Mutating a nanobody against ribosomal protein uS2c

A helix-borne tyrosine marks this binding site, offering a ring to lean against and a hydroxyl for hydrogen bonding. It belongs to the target, small ribosomal subunit protein uS2c (rps2) from Bigelowiella natans. All structures and binding changes here are computed predictions, not measurements.

Target sequence: MNFELKNFNTIRINKNQTILIKTTNLENSSKEDTYQFILKMLKAGVHFGHKIKKWNPKMSPFIYQKLQGIHIIDIIQSYTYLKKACKLVYSKSLTDNYNTFLFVGTKKQSPIPNSIFYHASRCNSFYINNKWLSGMLTNWENTTRSINTLKYLKVYQKTNMFSKLSMKTHSIIDKKKNRLEKYFGGIQNMTSLPSTVILVGQHNEITASKECRKLGINNITILDTDCNPEFVDLFIPANDDSSSSLNLILGELQVAINIGRQKFCENLKTWKNSSSILKQI

Starting nanobody: EVQLVESGGGLVQPGGSLRLSCAASGSIFSDYYMAWYRQAPGKGRELVAGIYSDDSTSYADSVKGRFTISRDNAKNTLYLQMNSLRPEDTAVYYCATEYYDWLTGYSDFDYWGQGTLVTVSS

Here is the predicted structure of the unmutated complex.
Amino acid sequence: MNFELKNFNTIRINKNQTILIKTTNLENSSKEDTYQFILKMLKAGVHFGHKIKKWNPKMSPFIYQKLQGIHIIDIIQSYTYLKKACKLVYSKSLTDNYNTFLFVGTKKQSPIPNSIFYHASRCNSFYINNKWLSGMLTNWENTTRSINTLKYLKVYQKTNMFSKLSMKTHSIIDKKKNRLEKYFGGIQNMTSLPSTVILVGQHNEITASKECRKLGINNITILDTDCNPEFVDLFIPANDDSSSSLNLILGELQVAINIGRQKFCENLKTWKNSSSILKQI
Amino acid sequence: EVQLVESGGGLVQPGGSLRLSCAASGSIFSDYYMAWYRQAPGKGRELVAGIYSDDSTSYADSVKGRFTISRDNAKNTLYLQMNSLRPEDTAVYYCATEYYDWLTGYSDFDYWGQGTLVTVSS
């Protein structure tokens, strides 16, 4: 899985973490930069929708044409909505303590779960890529208990007391820990509800979408031609079936989040140099 | 080029209220993150409140529940309603917008107002 680092430098924060930084002193993007990015979207297959008969008529404004039994998504609108989404996640990243991102995509036998894991991991964000359990957000108290149990079992398995237990007890604890890791591993460090959720595969994630709406949590969703735009706060009309399309879109969101977090860190340094921010009240 | 002009500052007693306004030139207002910052004498600039392009808001912990950020896109005006004012809220308040070019990754704080003074004292 590749992410192109056009117009960025990278810095290493530690041996396992690298972030992108903006290229200093670059001018605003030109019409040529826009044209080249649209070509990149076309090469990634962002514009290929589903079969015509599978469409949702409410996606009609975002369909450019029919081609060989498939709807073709309007790439200019895909670009416009991706731009808006990137600007939004950038600005939400400027306030690190108030904005937590959760990437959700669990559709089996598709590139979605792997792409979700890859991109969330690379912007220090959380993810659910196996199965959305009902109440993961709306019953946050129960979710927190499950997270705490997972953390406890991970530590317990490293103790000498654990090494002295029977093989049957080892197996029981291993099975419980592996089950919890499967469902909660991507959110085990999430201490509060996320401020923004990025969804891929609306049909598989309808429960997650409903929980976000009930809780007032922002929902950014990649919508293919068979999806309903009425359930979403902000969406990107795009191909959700191909690895190259998903990785382009999620990669741009990943980069925007990282740049906003880097900018937040720069602002904190400025504030510390001219204020008594060291007060820890 | 964008110009930001703050107004509405003044002297107020503890527990009082003020509403700050920030007029922006041009029509770029609705697509941008807008924020209020403040700077007390001898201290650094701190974020007070922000409003995103989707009208969601964020607040510093020190002002949650007391301050409300809002905007009127038709008038290109950002507002900060400040209630239950305390002496520690005394500062010059600035409005700002954050520019971000998502294709290049360039971000900039070039758009700041001149500030409006808020003094909270008995």
């Amino acid at each position: 899985m590749n992410f192109e680092l056009k117009n960025f430098n990278t810095i290493r924060i530690n041996k396992n973490q690298t972030i992108l930084i903006k290229t200093t002193n670059l001018e605003n993007s030109s019409k040529e930069d826009t044209y080249q990015f649209i070509l990149k979207m076309l090469k990634a297959g962002v514009h290929f929708g589903h079969k015509i008969k599978k469409w949702n008529p409410k996606m009609s404004p975002f369909i450019y044409q029919k081609l060989q039994g498939i709807h073709i998504i309007d790439i200019i609108q895909s670009y416009t909505y991706l731009k808006k989404a990137c600007k939004l996640v950038y600005s939400k990243s400027l306030t690190d303590n108030y904005n937590t991102f959760l990437f959700v995509g669990t559709k089996k036998q598709s590139p979605i779960p792997n792409s979700i894991f890859y991109h969330a991991s690379r912007c220090n964000s959380f993810y659910i890529n196996n199965k959305w359990l009902s109440g993961m957000l709306t019953n946050w108290e129960n979710t927190t208990r499950s997270i705490n149990t997972l953390k406890y079992l991970k530590v317990y398995q490293k103790t000498n007391m654990f090494s002295k237990l029977s093989m049957k007890t080892h197996s029981i604890i291993d099975k419980k820990k592996n089950r919890l890791e499967k469902y909660f591993g991507g959110i085990q460090n999430m201490t509060s509800l996320p401020s923004t959720v990025i969804l891929v595969g609306q049909h598989n994630e309808i429960t997650a979408s409903k929980e976000c709406r009930k809780l007032g949590i922002n929902n950014i969703t990649i919508l293919d031609t068979d999806c309903n735009p009425e359930f979403v706060d902000l969406f990107i009309p795009a191909n959700d079936d191909s690895s190259s399309s998903l990785n382009l879109i999620l990669g741009e969101l990943q980069v925007a989040i990282n740049i906003g977090r880097q900018k937040f860190c720069e602002n904190l340094k400025t504030w510390k140099n001219s204020s008594s921010i060291l007060k820890q009240i | 080029e964008v110009q930001l002009v703050e107004s509405g500052g003044g002297l107020v007693q503890p527990g009082g209220s003020l509403r700050l306004s920030c007029a922006a030139s041009g029509s770029i207002f609705s697509d941008y993150y807008m924020a209020w910052y403040r700077q007390a004498p001898g201290k650094g600039r701190e974020l007070v409140a922000g409003i995103y392009s989707d009208d969601s808001t964020s607040y510093a912990d020190s002002v949650k529940g007391r301050f409300t950020i809002s905007r009127d896109n038709a008038k290109n005006t950002l507002y900060l309603q400040m209630n239950s004012l305390r002496p520690e809220d005394t500062a010059v308040y600035y409005c700002a917008t954050e520019y971000y070019d998502w294709l290049t990754g360039y971000s900039d704080f070039d758009y700041w107002g001149q500030g409006t003074l808020v003094t909270v004292s008995s």

Numbering runs sequentially along each chain, without an antibody scheme. The tyrosine is target Tyr90, met by CDR3, the nanobody's third binding loop. Each step mutates the baseline, meaning the best design so far.

Problem 1. What consequence does W102F have for predicted binding?

Solution. Modelled binding becomes far weaker. In CDR3, Trp102 nestles among target Phe37, Tyr79, Leu82, Lys83, Cys86 and Glu252, whereas the mutant cannot be placed reliably. A smaller ring with no polar group may be a poor match for this partly greasy, partly charged pocket. Trp102 stays.

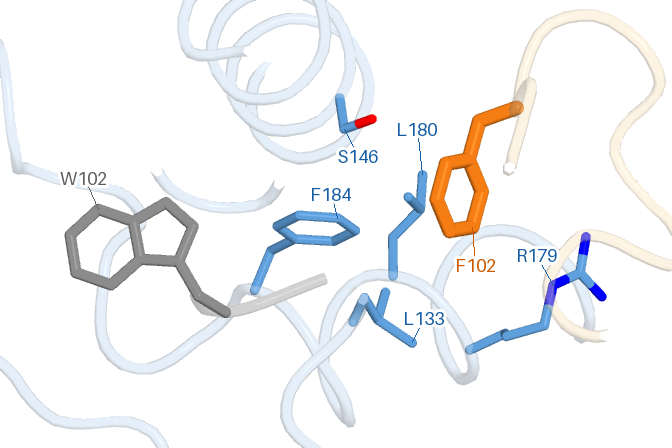
W102F, with the old binder overlaid on the new pose, shows the old side chain in gray, the new in orange, and target Leu133, Arg179, Leu180 and Phe184 in blue. These views use one predicted model apiece and draw its polar contacts as dashes; some don't hold up in repeat predictions, and the text doesn't count them.

Problem 2. What would you expect E98D to do to binding, if anything?

Solution. The prediction is that it probably weakens it, so the baseline stands. Like glutamate, aspartate at this CDR3 position hydrogen-bonds to target Tyr90 and touches Leu94. However, the binder shifts, and its Leu103 leaves target Thr34 and Tyr79. In this loop, the shorter acid may keep its partners at a neighbor's expense.

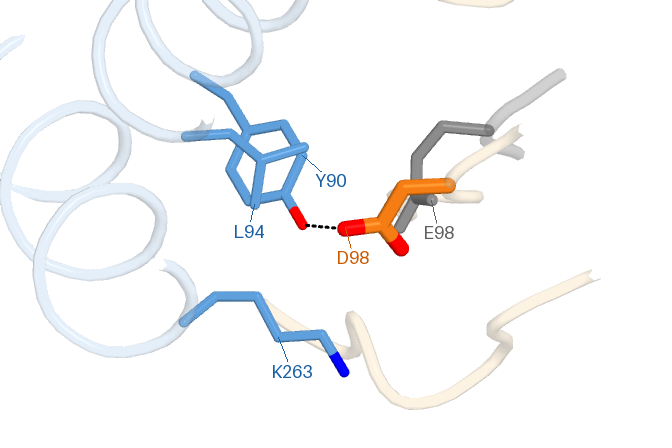
E98D is shown with target Tyr90, Leu94 and Lys263.

Problem 3. Do Y99D and S107R together do anything to binding at all?

Solution. Not really: the pair is predicted to be neutral and is dropped. In CDR3, Asp99 gives up the tyrosine's hydrogen bond and packing with target Asn28. Arg107 keeps the serine's contact with target Tyr90 and adds a salt bridge to Glu266, but lies against positive Lys263. Gains and penalties may cancel.

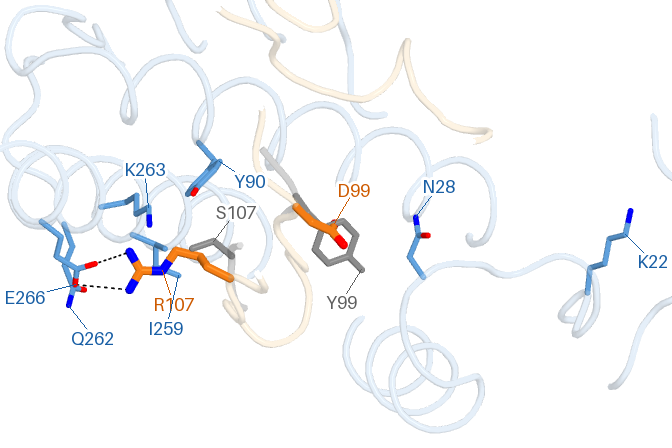
Y99D and S107R appear with target Asn28, Tyr90, Lys263 and Glu266.

Problem 4. Do I28T, Y99D and Y106H cost us anything in binding?

Solution. No, predicted binding improves, and this becomes the baseline. CDR1 position 28 has no stable contact before or after. In CDR3, Asp99 loses target Asn28, and His106 loses the tyrosine's faint contact with target Leu26 and Asn28. Elsewhere, binder Asp54 gains a hydrogen bond to target Asn218, as in the neutral previous step, and the backbone of binder Ser107 gains one to target Lys263. The benefit seems indirect and cannot be assigned to one mutation.

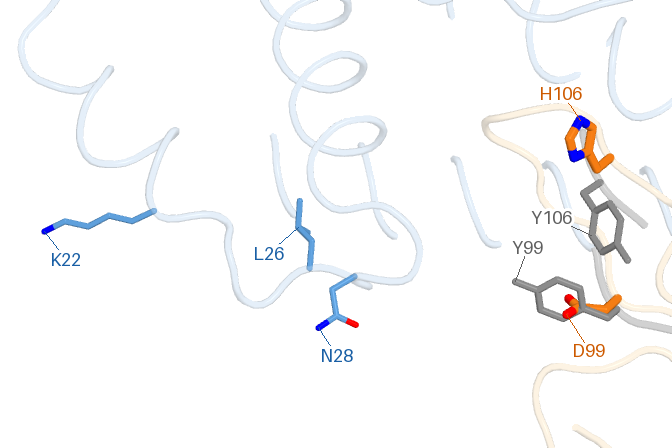
Y99D and Y106H are shown with target Lys22, Leu26 and Asn28.

Problem 5. What consequence do S27F, S30D and T97R have for binding?

Solution. Essentially none is predicted, and the baseline stays. Positions 27 and 30 in CDR1 and 97 in CDR3 make no lasting target contact in either form. The binder shifts and its Glu98 loses target Tyr90 and Leu94, but the contacts do not reveal why this is tolerated.

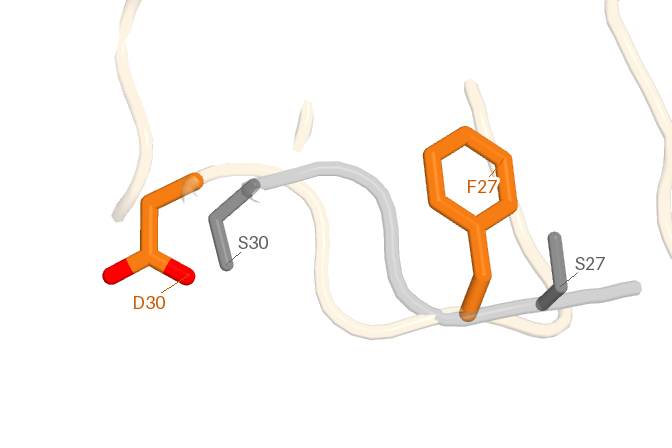
S27F and S30D are shown with no target residue near enough to draw.

Problem 6. What would you expect from T28I, D101V and H106Y?

Solution. Predicted binding is much weaker, and the set is discarded. None of the replaced residues holds the target steadily, yet no dependable complex emerges. Positions 28 and 106 merely revert, which casts suspicion on exchanging CDR3's polar Asp101 for greasy valine, although that mutation is not tested alone.

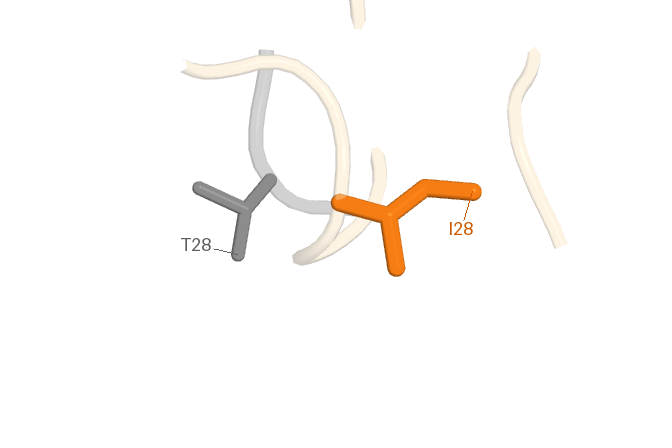
T28I is shown with no target residue within drawing range.

Problem 7. Does S53N do anything to binding at all?

Solution. Yes, it greatly weakens computed binding and is not kept. Ser53 in CDR2 only grazes target Leu88, but with asparagine the binder finds no convincing placement. So slight a contact does not explain the loss.

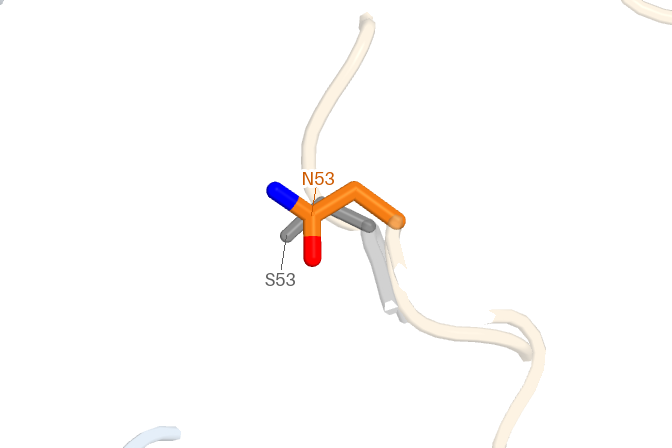
S53N is shown with the old binder overlaid on the new pose and no target residue in range.

Problem 8. Do G50A and T97R cost us any binding?

Solution. Probably, according to the prediction, so neither is kept. Position 50 in CDR2 and position 97 in CDR3 lack steady target contacts before and after. Despite gains near target Lys87 and Thr95, the binder loses its hydrogen bonds to target Tyr90 and Asn218. The added bulk may disturb how the loops sit.

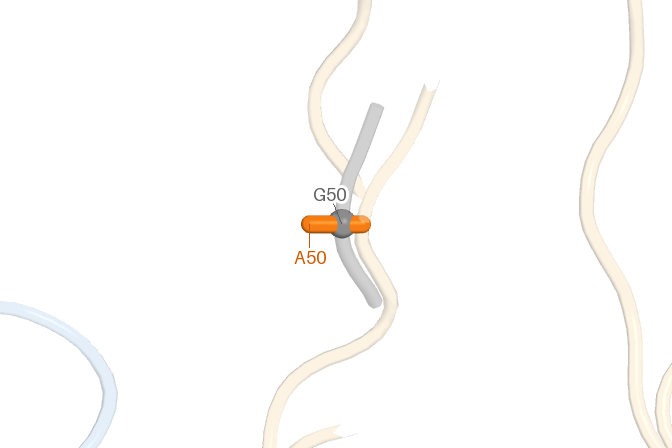
G50A is shown with no target residue near enough to draw.

Problem 9. What consequence do S27F, E98D, T104K and D108Y have for binding?

Solution. Predicted binding becomes stronger, and all four enter the baseline. In CDR3, Asp108 only brushes target Lys263, whereas Tyr108 lies against target Tyr90, Ile259 and Lys263 and hydrogen-bonds to Glu266. A ring with a polar tip plausibly suits that mixed surface.

As the binder shifts, its Phe27 reaches target Leu26, which serine does not. Lys104 replaces threonine's faint touch on target Asp33 with a hydrogen bond to the backbone of target Asn28. Asp98 keeps glutamate's contacts and also rests against target Tyr90. E98D is probably unfavorable alone, so it may either suit this setting or be carried by its companions.

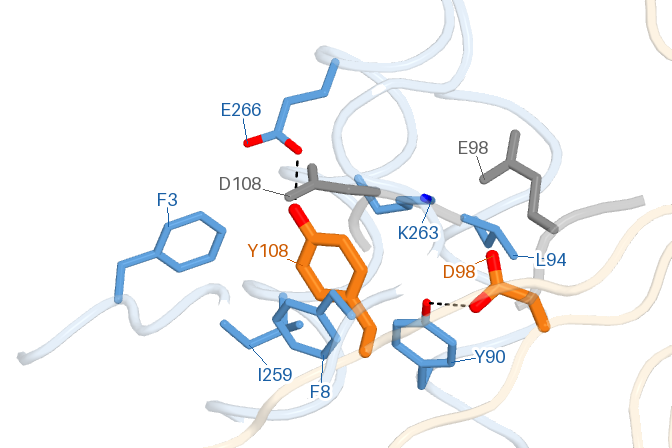
E98D and D108Y appear with target Tyr90, Leu94, Ile259, Lys263 and Glu266.

Problem 10. What would you expect S53E, K104T and S107R to do, if anything?

Solution. Predicted binding hardly changes, and the baseline stands. The binder docks differently, with Glu53 trading serine's light touch on target Leu88 for a salt bridge to Lys87. Position 104 moves from target Asn28 to Lys22. Position 107, previously free, meets target Phe8, Leu20 and Lys22, where repulsion between arginine and lysine may offset the gains.

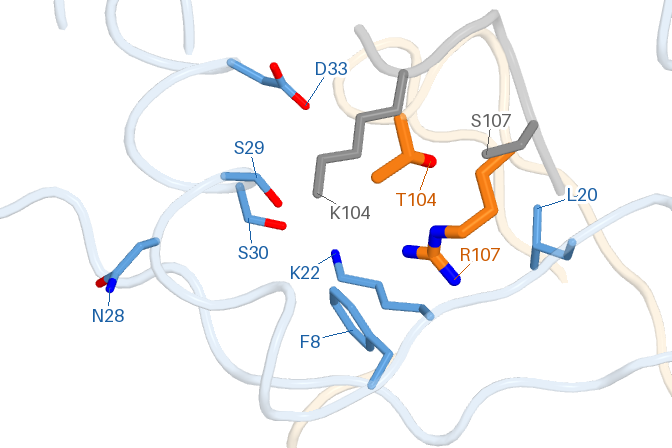
K104T and S107R appear with target Phe8, Leu20, Lys22 and Asn28.

Problem 11. Do S30D and S107R do anything to binding at all?

Solution. Not really: they are neutral in the model and are dropped. Position 30 stays unengaged, while in a shifted pose Arg107 gains contact with target Ile21 and a salt bridge to Glu27. Arginine here finds different partners each time, suggesting that it has no specific niche.

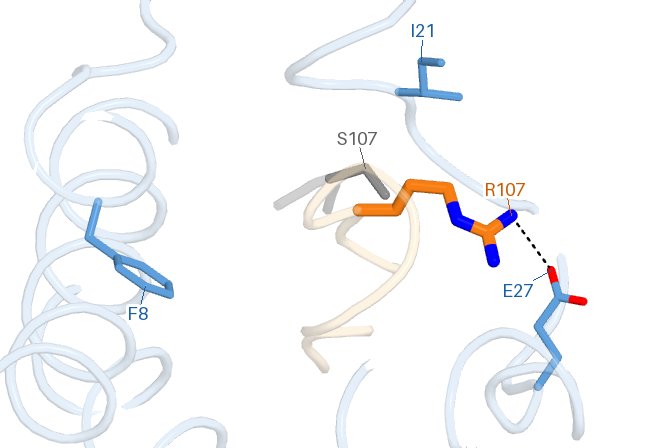
S107R is shown with target Phe8, Ile21 and Glu27.

Problem 12. Do W102Y and K104H cost us anything?

Solution. No, predicted binding holds, though without a gain the baseline stays. Tyr102 keeps tryptophan's pocket contacts except target Lys83, and adds a hydrogen bond to Glu252. Position 104 switches its hydrogen bond from target Asn28 to Ser30 as the binder shifts. The hydroxyl may explain why tyrosine is tolerated where phenylalanine is not, although the surrounding sequence also differs.

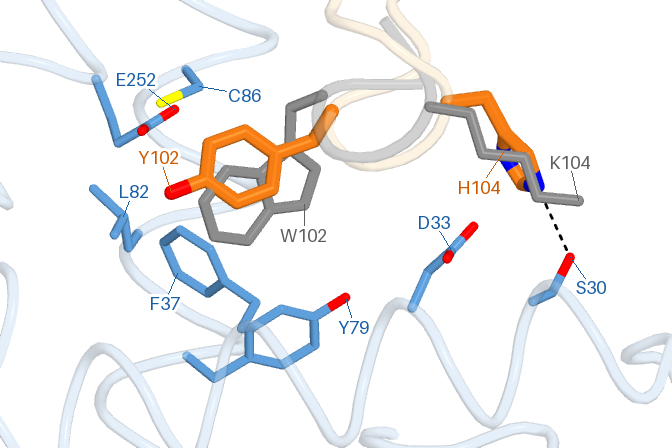
W102Y and K104H appear with target Ser30, Phe37, Tyr79 and Glu252.

Problem 13. What consequence do S53E, S58H and Y111H have for binding?

Solution. Modelled binding becomes slightly stronger, giving a new baseline. In CDR2, Glu53 settles against target Leu88, which serine only skims, and hydrogen-bonds to target Ser91. His58 reaches target Thr95, a contact serine lacks, while CDR3's His111 gives up tyrosine's contact with target Leu26. The longer reach of the CDR2 side chains may narrowly outweigh that loss.

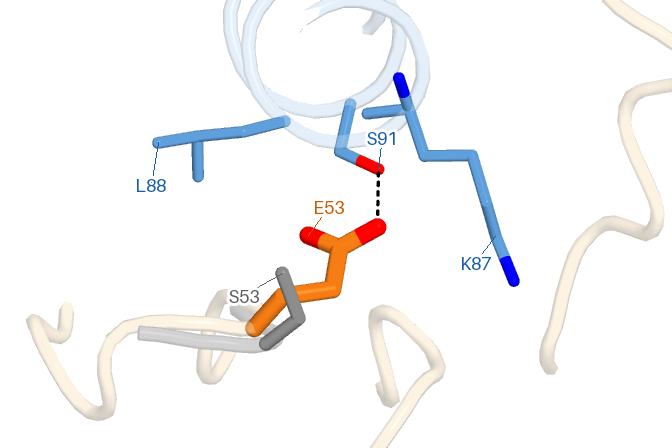
S53E is shown with target Lys87, Leu88 and Ser91.

Problem 14. What would you expect S30D and K104T to do to binding?

Solution. They are predicted to weaken it and are not kept. Position 30 remains free. In this baseline Lys104 only grazes target Asp33, as does threonine. Elsewhere the binder gains contacts around target Asn25, but its Tyr33 loses target Leu94, its Arg45 loses Trp271, and its Tyr100 loses Ala256. Contacts at the mutated positions do not explain the result.

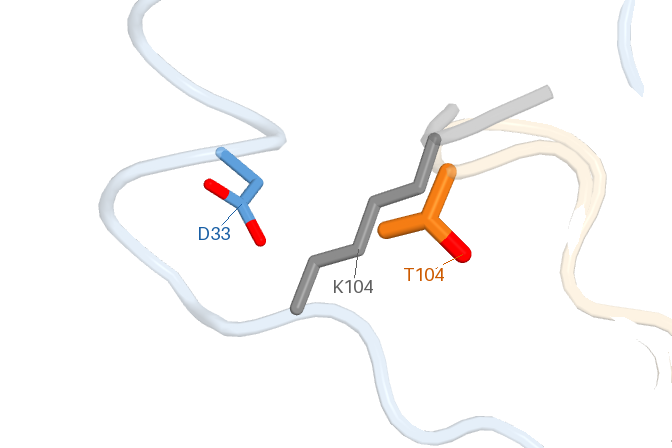
K104T is shown with target Asp33.

Problem 15. Do T97R and K104T do anything to binding at all?

Solution. Yes, computed binding falls sharply, and the baseline stands. Thr97 has no stable target partner and Lys104 only brushes target Asp33, yet the mutant has no trustworthy docking position. Each mutation also appears in a neutral step, so the harm may depend on context, perhaps through the shape of CDR3.

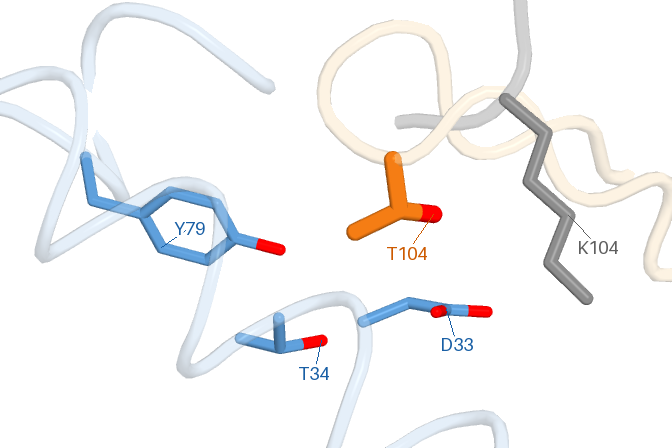
K104T is shown with target Asp33, Thr34 and Tyr79.

The best design is the baseline from step 13, carrying S27F, I28T, S53E, S58H, E98D, Y99D, T104K, Y106H, D108Y and Y111H. It is predicted to bind far better than the start, with moderate confidence in the modelled interface.

Final sequence: EVQLVESGGGLVQPGGSLRLSCAASGFTFSDYYMAWYRQAPGKGRELVAGIYEDDSTHYADSVKGRFTISRDNAKNTLYLQMNSLRPEDTAVYYCATDDYDWLKGHSYFDHWGQGTLVTVSS

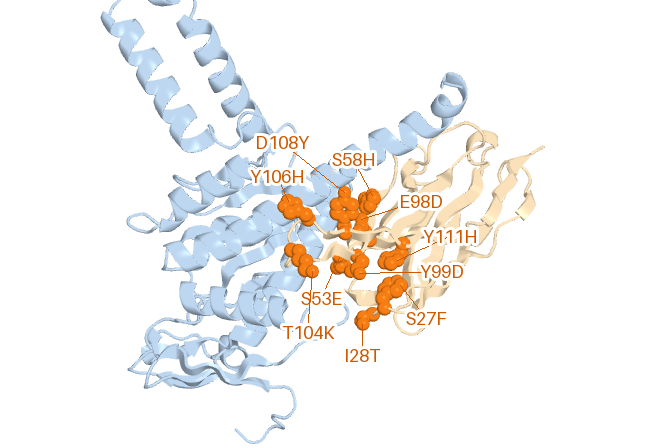
The final complex shows the target in pale blue and the binder in pale orange, with side chains that differ from the start as orange spheres.

The predictions favor an aromatic CDR3 against the target's helices. Binder position 102 suits tryptophan or tyrosine in the pocket between target Phe37 and Glu252, with the binder's greasy Leu103 alongside. Around target Tyr90, the favored binder offers an acid at 98 and tyrosines at 100 and 108. In CDR2, Tyr52, Glu53, Asp54 and Ser56 supply polar partners for target Ser91, Lys92, Thr95 and Asn218, while framework Tyr37, Arg45 and Trp112 gather around target Trp271. Many of these roles rest on modelled contacts or grouped mutations.

The predictions most directly disfavor phenylalanine at binder position 102 and asparagine at 53. Combined mutations also suggest avoiding valine at 101, arginine at 97 and a return to threonine at 104, while sets containing arginine at 107 add contacts without improving predicted binding.